# Side-chain replacements in a minibinder against ThiS

The site on the bacterial sulfur carrier protein ThiS posed a mixed chemical problem. Its strands and loops presented small nonpolar side chains and exposed backbone, while charged and polar groups lay alongside them and on a short neighboring helix.

Target sequence: MRLIVNGAATDVVGPTVADLLATCLNDARPHGIAVAVNGEVVCRSDWPRWALAEADTVEIVTAVQGG

Starting binder sequence: PSEAEREEMRRKAANLVLLAGRQALRIKARQPLSPRANELLNQALAKIARLEASKDDDEVSRLFAEIVGLLEDFMEEVRQ

In silico complex, binder last:
Amino acid sequence: MRLIVNGAATDVVGPTVADLLATCLNDARPHGIAVAVNGEVVCRSDWPRWALAEADTVEIVTAVQGG
Amino acid sequence: PSEAEREEMRRKAANLVLLAGRQALRIKARQPLSPRANELLNQALAKIARLEASKDDDEVSRLFAEIVGLLEDFMEEVRQ
């Protein structure tokens, strides 16, 4: 499926926010990060079960610059 | 990163915690909160205000992580 992640078109295979984070980051549960889907903040406890849909807009914001 | 890029990163952090704070306030408006949930929300809101006023990247990073943690605890408390 194709999503908009931080303003860029991104193809993902996994169905969940946790899957997306594992693909975009080296850690599926990184510290100091927040995720919003379609303007709604998704709690960390929901990441493994939050199903993403085609064309969802995802904003990933981290407190730490760079990796 | 340039100063413009650092400021944009701070703005994105502020926008997201403000969004999260508004989400939490909407929950408060719809249901009674336990004393712990109210305390978590109040602490998060105070830190959000401080984050918005800060131009210190290290302070913004620290406050962002604290706010995220507080609001995650708030959501777990409310979900029960």

The 80-residue binder met this surface with helices 1 and 3. Each mutant was compared with the baseline, meaning the best design up to that point. All structures and binding outcomes were computational estimates, and none was measured.

## L16R/A20E

As a variant of the starting design, L16R/A20E was predicted to be a weaker binder. On helix 1, Leu16 had rested on target Ala34 and Val61, and Ala20 on target Val41. The mutant could not be placed reliably. Burying charges against nonpolar residues was a plausible cost, although the two replacements were not separated.

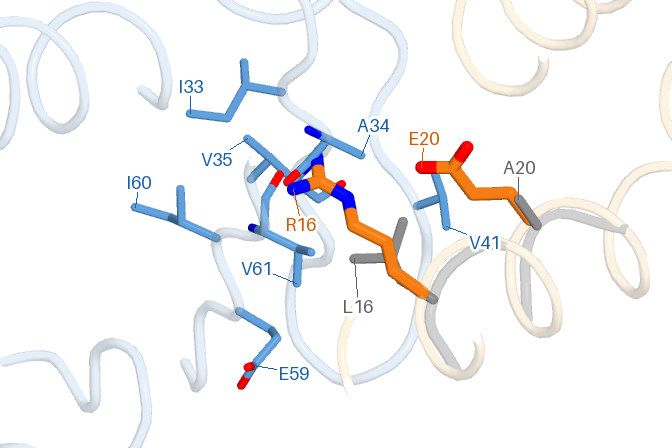
L16R/A20E is laid onto the baseline pose near target Ala34, Val41 and Val61, with old side chains gray, new ones orange and target residues blue. In every panel, a dashed line is a polar contact in that particular model; some don't hold up in repeat predictions, and the text doesn't count them.

## R6E/A20I

When R6E/A20I was introduced, predicted binding weakened. Binder Arg6, on helix 1, had made no consistent target contact, whereas Ala20 had lain against target Val41. Isoleucine may have been too bulky there, but no dependable pose emerged, and an effect of the charge reversal remained possible.

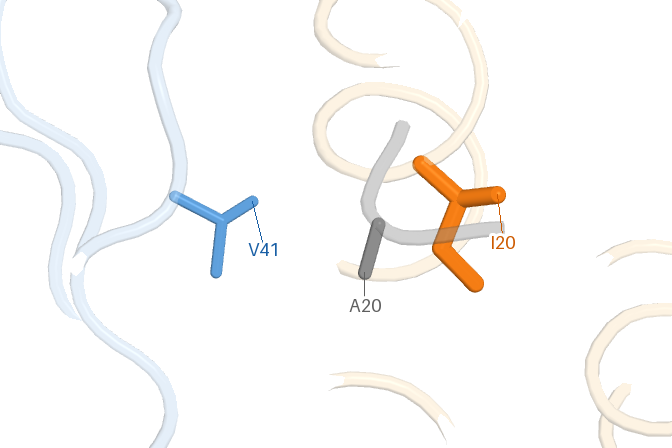
A20I is shown beside target Val41.

## M9N/F64M

With M9N/F64M, modelled binding weakened. Met9 on helix 1 had touched target Gln65, and Phe64 on helix 3 had covered target Gly32, Ala34, Val61, Thr62 and Ala63. Loss of nonpolar surface was a likely cause, but the mutant's position was uncertain and neither replacement could be singled out.

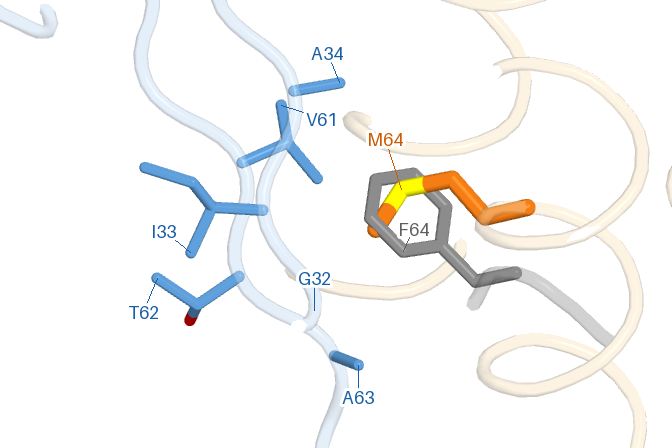
F64M is shown with target Gly32 to Ala34 and Val61 to Ala63.

## R79Y

The R79Y mutant was computed to be a weaker binder than the baseline. Arg79, at the end of helix 3, had formed a salt bridge with target Asp46 while lying near the like charge of target Arg49. Tyrosine gave no reliable pose, so lost charge pairing could not be distinguished from a poorly accommodated ring.

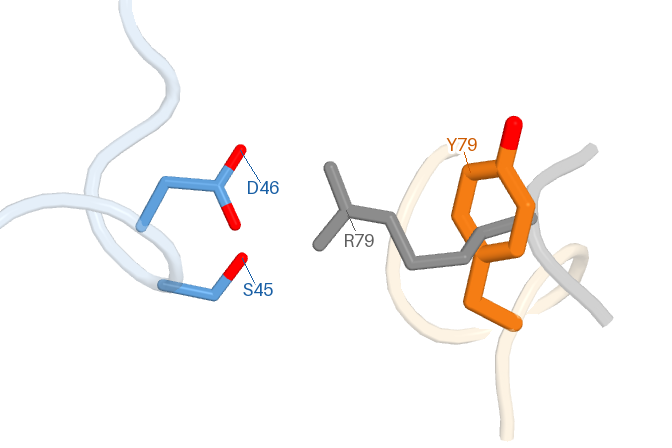
R79Y is shown near target Ser45 and Asp46.

## S61A

When S61A was introduced on helix 3, predicted binding stayed about the same, and serine was retained. Alanine still touched target Ala63 but could not hydrogen-bond to its backbone. Binder Glu72 also lost its packing and salt bridge with target Arg44, suggesting that these interactions contributed little overall.

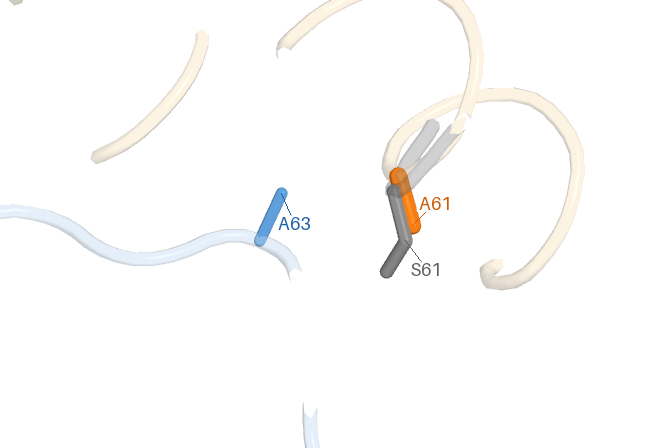
S61A is shown beside target Ala63.

## R79H

With R79H, predicted binding weakened, and the complex could not be modelled with confidence. Histidine, shorter than arginine and mostly neutral, was unlikely to preserve the salt bridge to target Asp46. As with tyrosine, either the ring fitted poorly or the starting interface depended on that pairing.

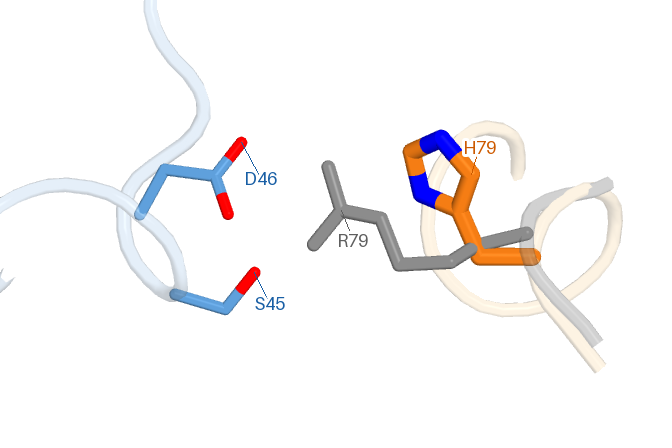
R79H is shown near target Ser45 and Asp46.

## L16M

As a variant of the baseline, L16M was predicted to be a far stronger binder, and it became the new baseline. Methionine kept leucine's contacts with target Ala34 and Val61 and also reached Val35, Ala36 and Glu59. Its longer, unbranched side chain apparently lay across both strands more fully while keeping the contact nonpolar.

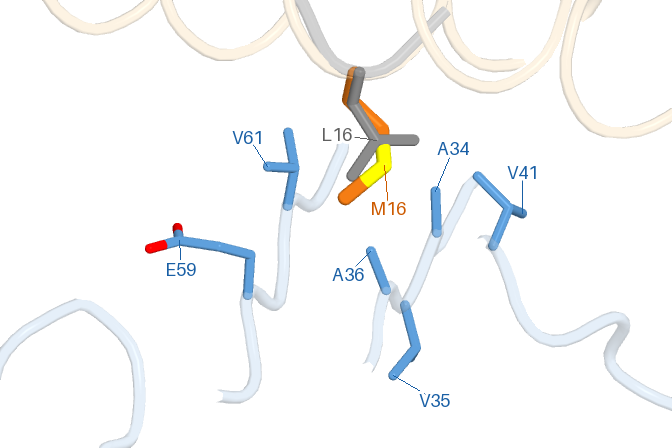
L16M is shown with target Ala34, Val35, Ala36, Glu59 and Val61.

## F64M

When F64M alone was introduced into this baseline, computed binding weakened sharply. Methionine still met target Val61, Thr62 and Ala63 but no longer reached Gly32 or Ala34, suggesting that the ring's breadth mattered. Binder Glu76 and Arg79 also lost the baseline's hydrogen bonds to target Ser45, and new contacts elsewhere with target Glu40 and Cys43 did not compensate.

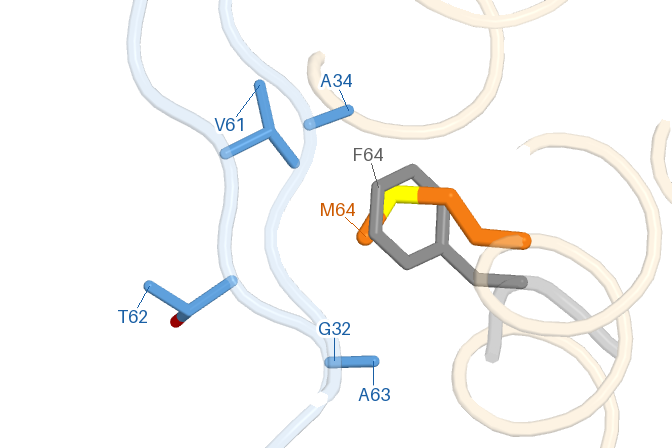
F64M is shown with target Gly32, Ala34 and Val61 to Ala63.

## A65S

With A65S on helix 3, predicted binding held steady, and the baseline was kept. Both side chains only grazed target His31, Gly32 and Ala63, with serine also brushing Gln65, so the hydroxyl probably had little to engage. Binder Met9 gained contact with target Val64, while binder Glu76 lost its bond to target Ser45.

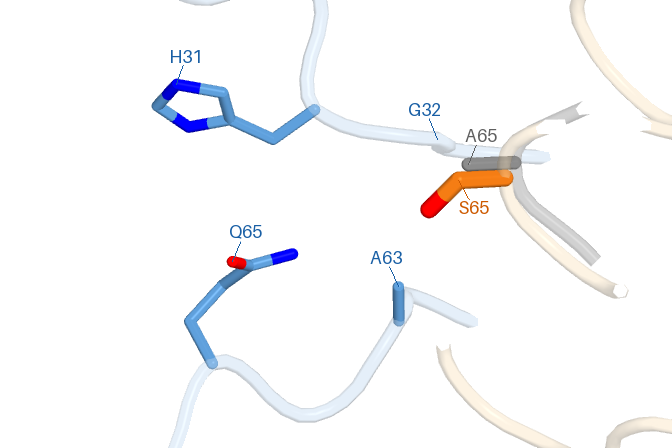
A65S is shown near target His31, Gly32, Ala63 and Gln65.

## L19P

The L19P mutant was predicted to be a far weaker binder. Leu19 had lain against target Gly39 and Val41, and no trustworthy pose was obtained with proline. Lacking an amide hydrogen, proline probably distorted helix 1 as well as removing leucine's packing.

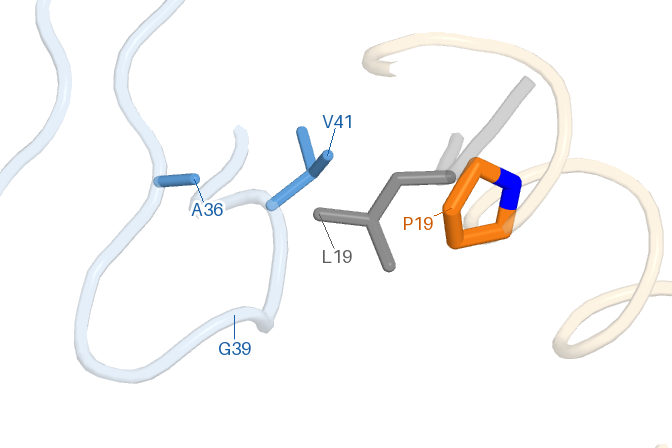
L19P is shown with target Ala36, Gly39 and Val41.

## F64L

When F64L was introduced, modelled binding fell steeply. Leucine retained target Val61 and Ala63 but lost Gly32, Ala34 and Thr62. Binder Leu19 also left target Val41, and the salt bridge to target Arg44 broke, although binder Gln23 gained contact with target Glu40. Nonpolar character alone appeared insufficient at position 64.

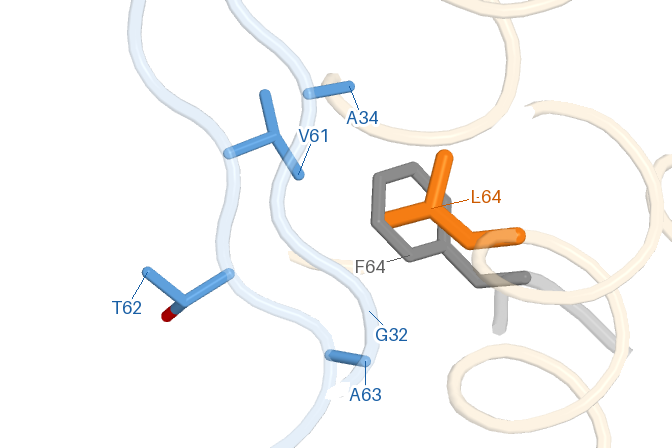
F64L is shown against target Gly32, Ala34 and Val61 to Ala63.

## K12R/E72N

With K12R/E72N, predicted binding improved, and both replacements were carried forward. On helix 1, Lys12 had only skimmed target Val61. Arginine packed against it, formed a salt bridge with target Glu59, and hydrogen-bonded to target Asn6 and the Ile60 backbone, as its multiple donor groups allowed. On helix 3, Asn72 exchanged glutamate's packing and salt bridge with target Arg44 for a hydrogen bond to that residue's backbone. Either replacement, or both, could have produced the gain.

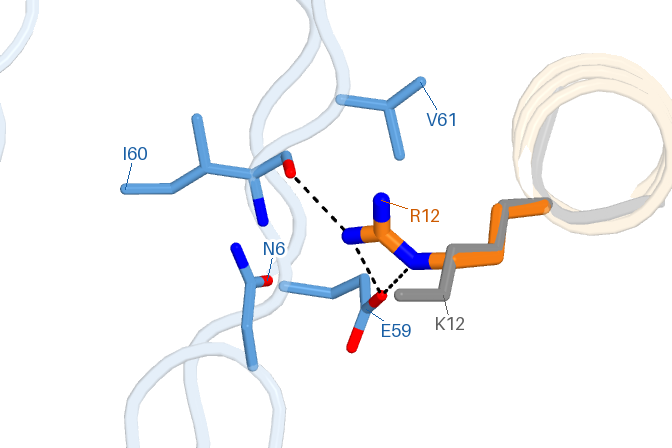
K12R is shown with target Asn6, Glu59, Ile60 and Val61.

## F64N

As a variant of the new baseline, F64N was computed to be a weaker binder. The small, polar asparagine made no stable contact where phenylalanine had covered target Ala34 and Val61 to Ala63. The binder shifted, and despite some new contacts, its Arg12, Met16 and Leu19 lost hold of target Ile60, Ala34 and Val41, respectively. The ring therefore seemed to help seat both helices.

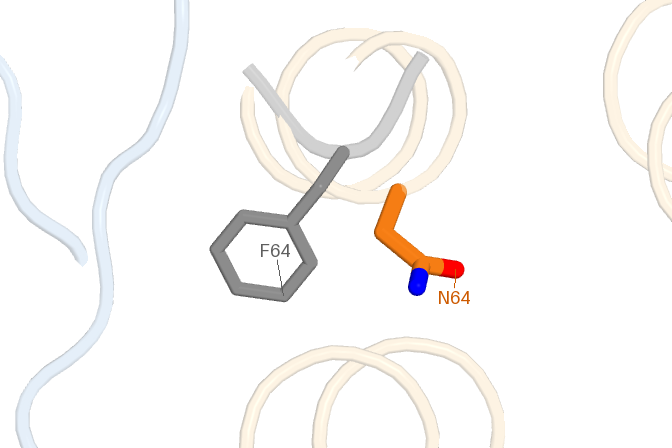
F64N is shown with the old binder laid onto the new pose and no target residue near enough to draw.

## A65S in the K12R/L16M/E72N background

When A65S was introduced into this baseline, expected binding stayed about the same, and alanine was retained. Serine made the same marginal contacts as alanine with target His31, Gly32 and Ala63, consistent with a position at the rim of the interface.

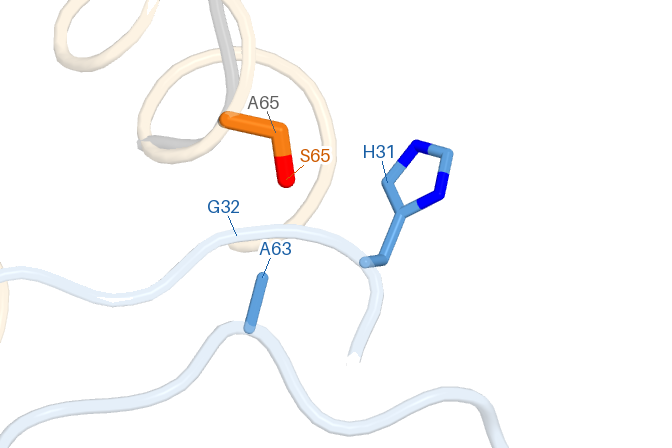
A65S is shown near target His31, Gly32 and Ala63.

## A13M

With A13M, predicted binding improved, and the mutant became the baseline. Ala13 on helix 1 had scarcely reached target Val61, whereas methionine packed against it. The longer side chain probably filled spare room around a valine already contacted by binder Arg12, Met16 and Phe64.

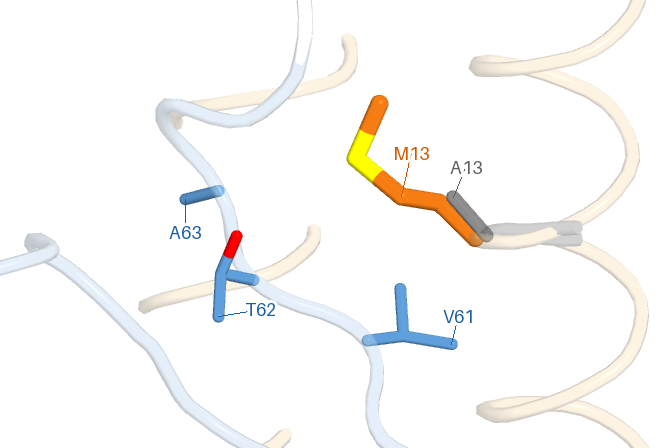
A13M is shown with target Val61, Thr62 and Ala63.

## R79L

The R79L mutant was predicted to be about as effective as the baseline and was not adopted. Leucine made no lasting contact, giving up the salt bridge to target Asp46, and target Ser45 lost its hydrogen bonds to binder positions 76 and 79. These interactions seemed dispensable here, perhaps because packing elsewhere was more extensive than when tyrosine and histidine were tried.

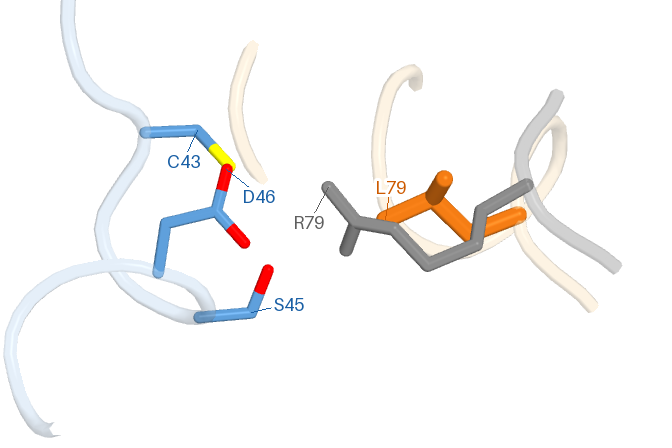
R79L is shown near target Cys43, Ser45 and Asp46.

## R12H/R79K

When R12H/R79K was introduced, computed binding stayed about the same, leaving the baseline in place. Lys79 preserved arginine's interactions with target Ser45 and Asp46. His12 kept the packing against target Val61 but lost the polar links to Asn6, Glu59 and Ile60, suggesting that this network was not essential.

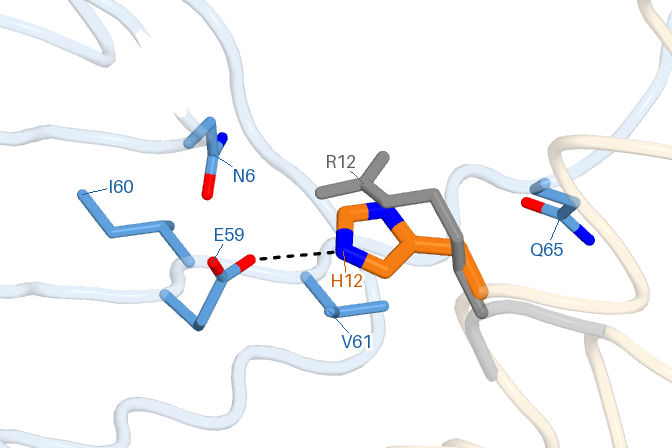
R12H is shown with target Asn6, Glu59 to Val61, and Gln65.

## F64H

With F64H, predicted binding weakened greatly. Histidine hydrogen-bonded to the backbone of target Gly32, but of phenylalanine's packing partners it kept only Val61. Binder Val68 gained contact with target Gly32, while binder Ala65 left target His31. The smaller, polar ring apparently could not replace broad nonpolar coverage, even with an added hydrogen bond.

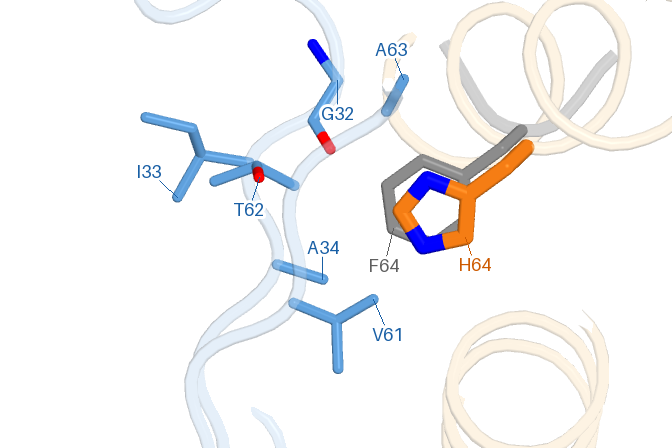
F64H is shown with target Gly32 to Ala34 and Val61 to Ala63.

## S61A in the K12R/A13M/L16M/E72N background

As a variant of this baseline, S61A was predicted to bind about equally well and was not carried forward. Binder Ser61 now only brushed target Ala63, and alanine similarly grazed Ala63 and Val64, so removing the hydroxyl presumably cost little.

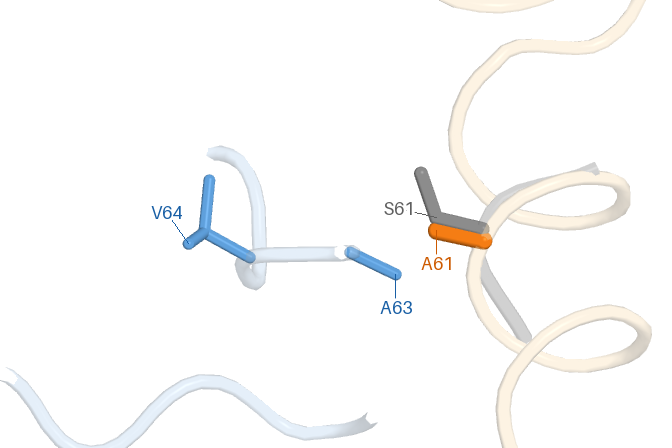
S61A is shown near target Ala63 and Val64.

## K12R/A13M/L16M/E72N and the preferences of the site

The best design carried K12R/A13M/L16M/E72N. It had a confidently modelled interface and was predicted to bind far better than the starting design.

Final binder sequence: PSEAEREEMRRRMANMVLLAGRQALRIKARQPLSPRANELLNQALAKIARLEASKDDDEVSRLFAEIVGLLNDFMEEVRQ

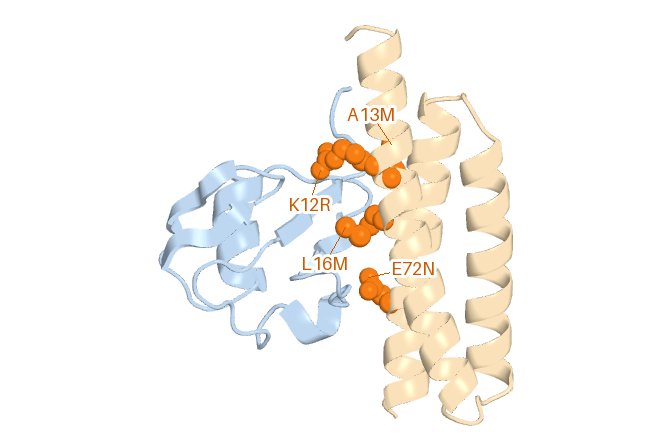
The final complex is shown with the target pale blue, the binder pale orange and the side chains that differ from the start as orange spheres.

The predictions favored broad nonpolar coverage of the target strands around Ala34 and Val61. This came from phenylalanine at binder position 64, which no tested alternative matched, and from flexible methionines at 13 and 16. Beside them, binder Leu19, the small Ala20 and Gln23 enclosed target Val41, with Gln23 bonding to its backbone, and binder Met75 rested on target Cys43.

At the polar edge, the predictions favored Arg12 and Asn72 as a pair, although individual salt bridges appeared expendable. Binder positions 61 and 65 accepted alanine or serine, and in the final background position 79 tolerated leucine, or lysine alongside His12. The predictions disfavored smaller or polar residues at 64, proline at 19 and, in the starting background, tyrosine or histidine at 79. Charges at 16 and 20 and added bulk at 20 also looked unfavorable, though that evidence came only from double mutants.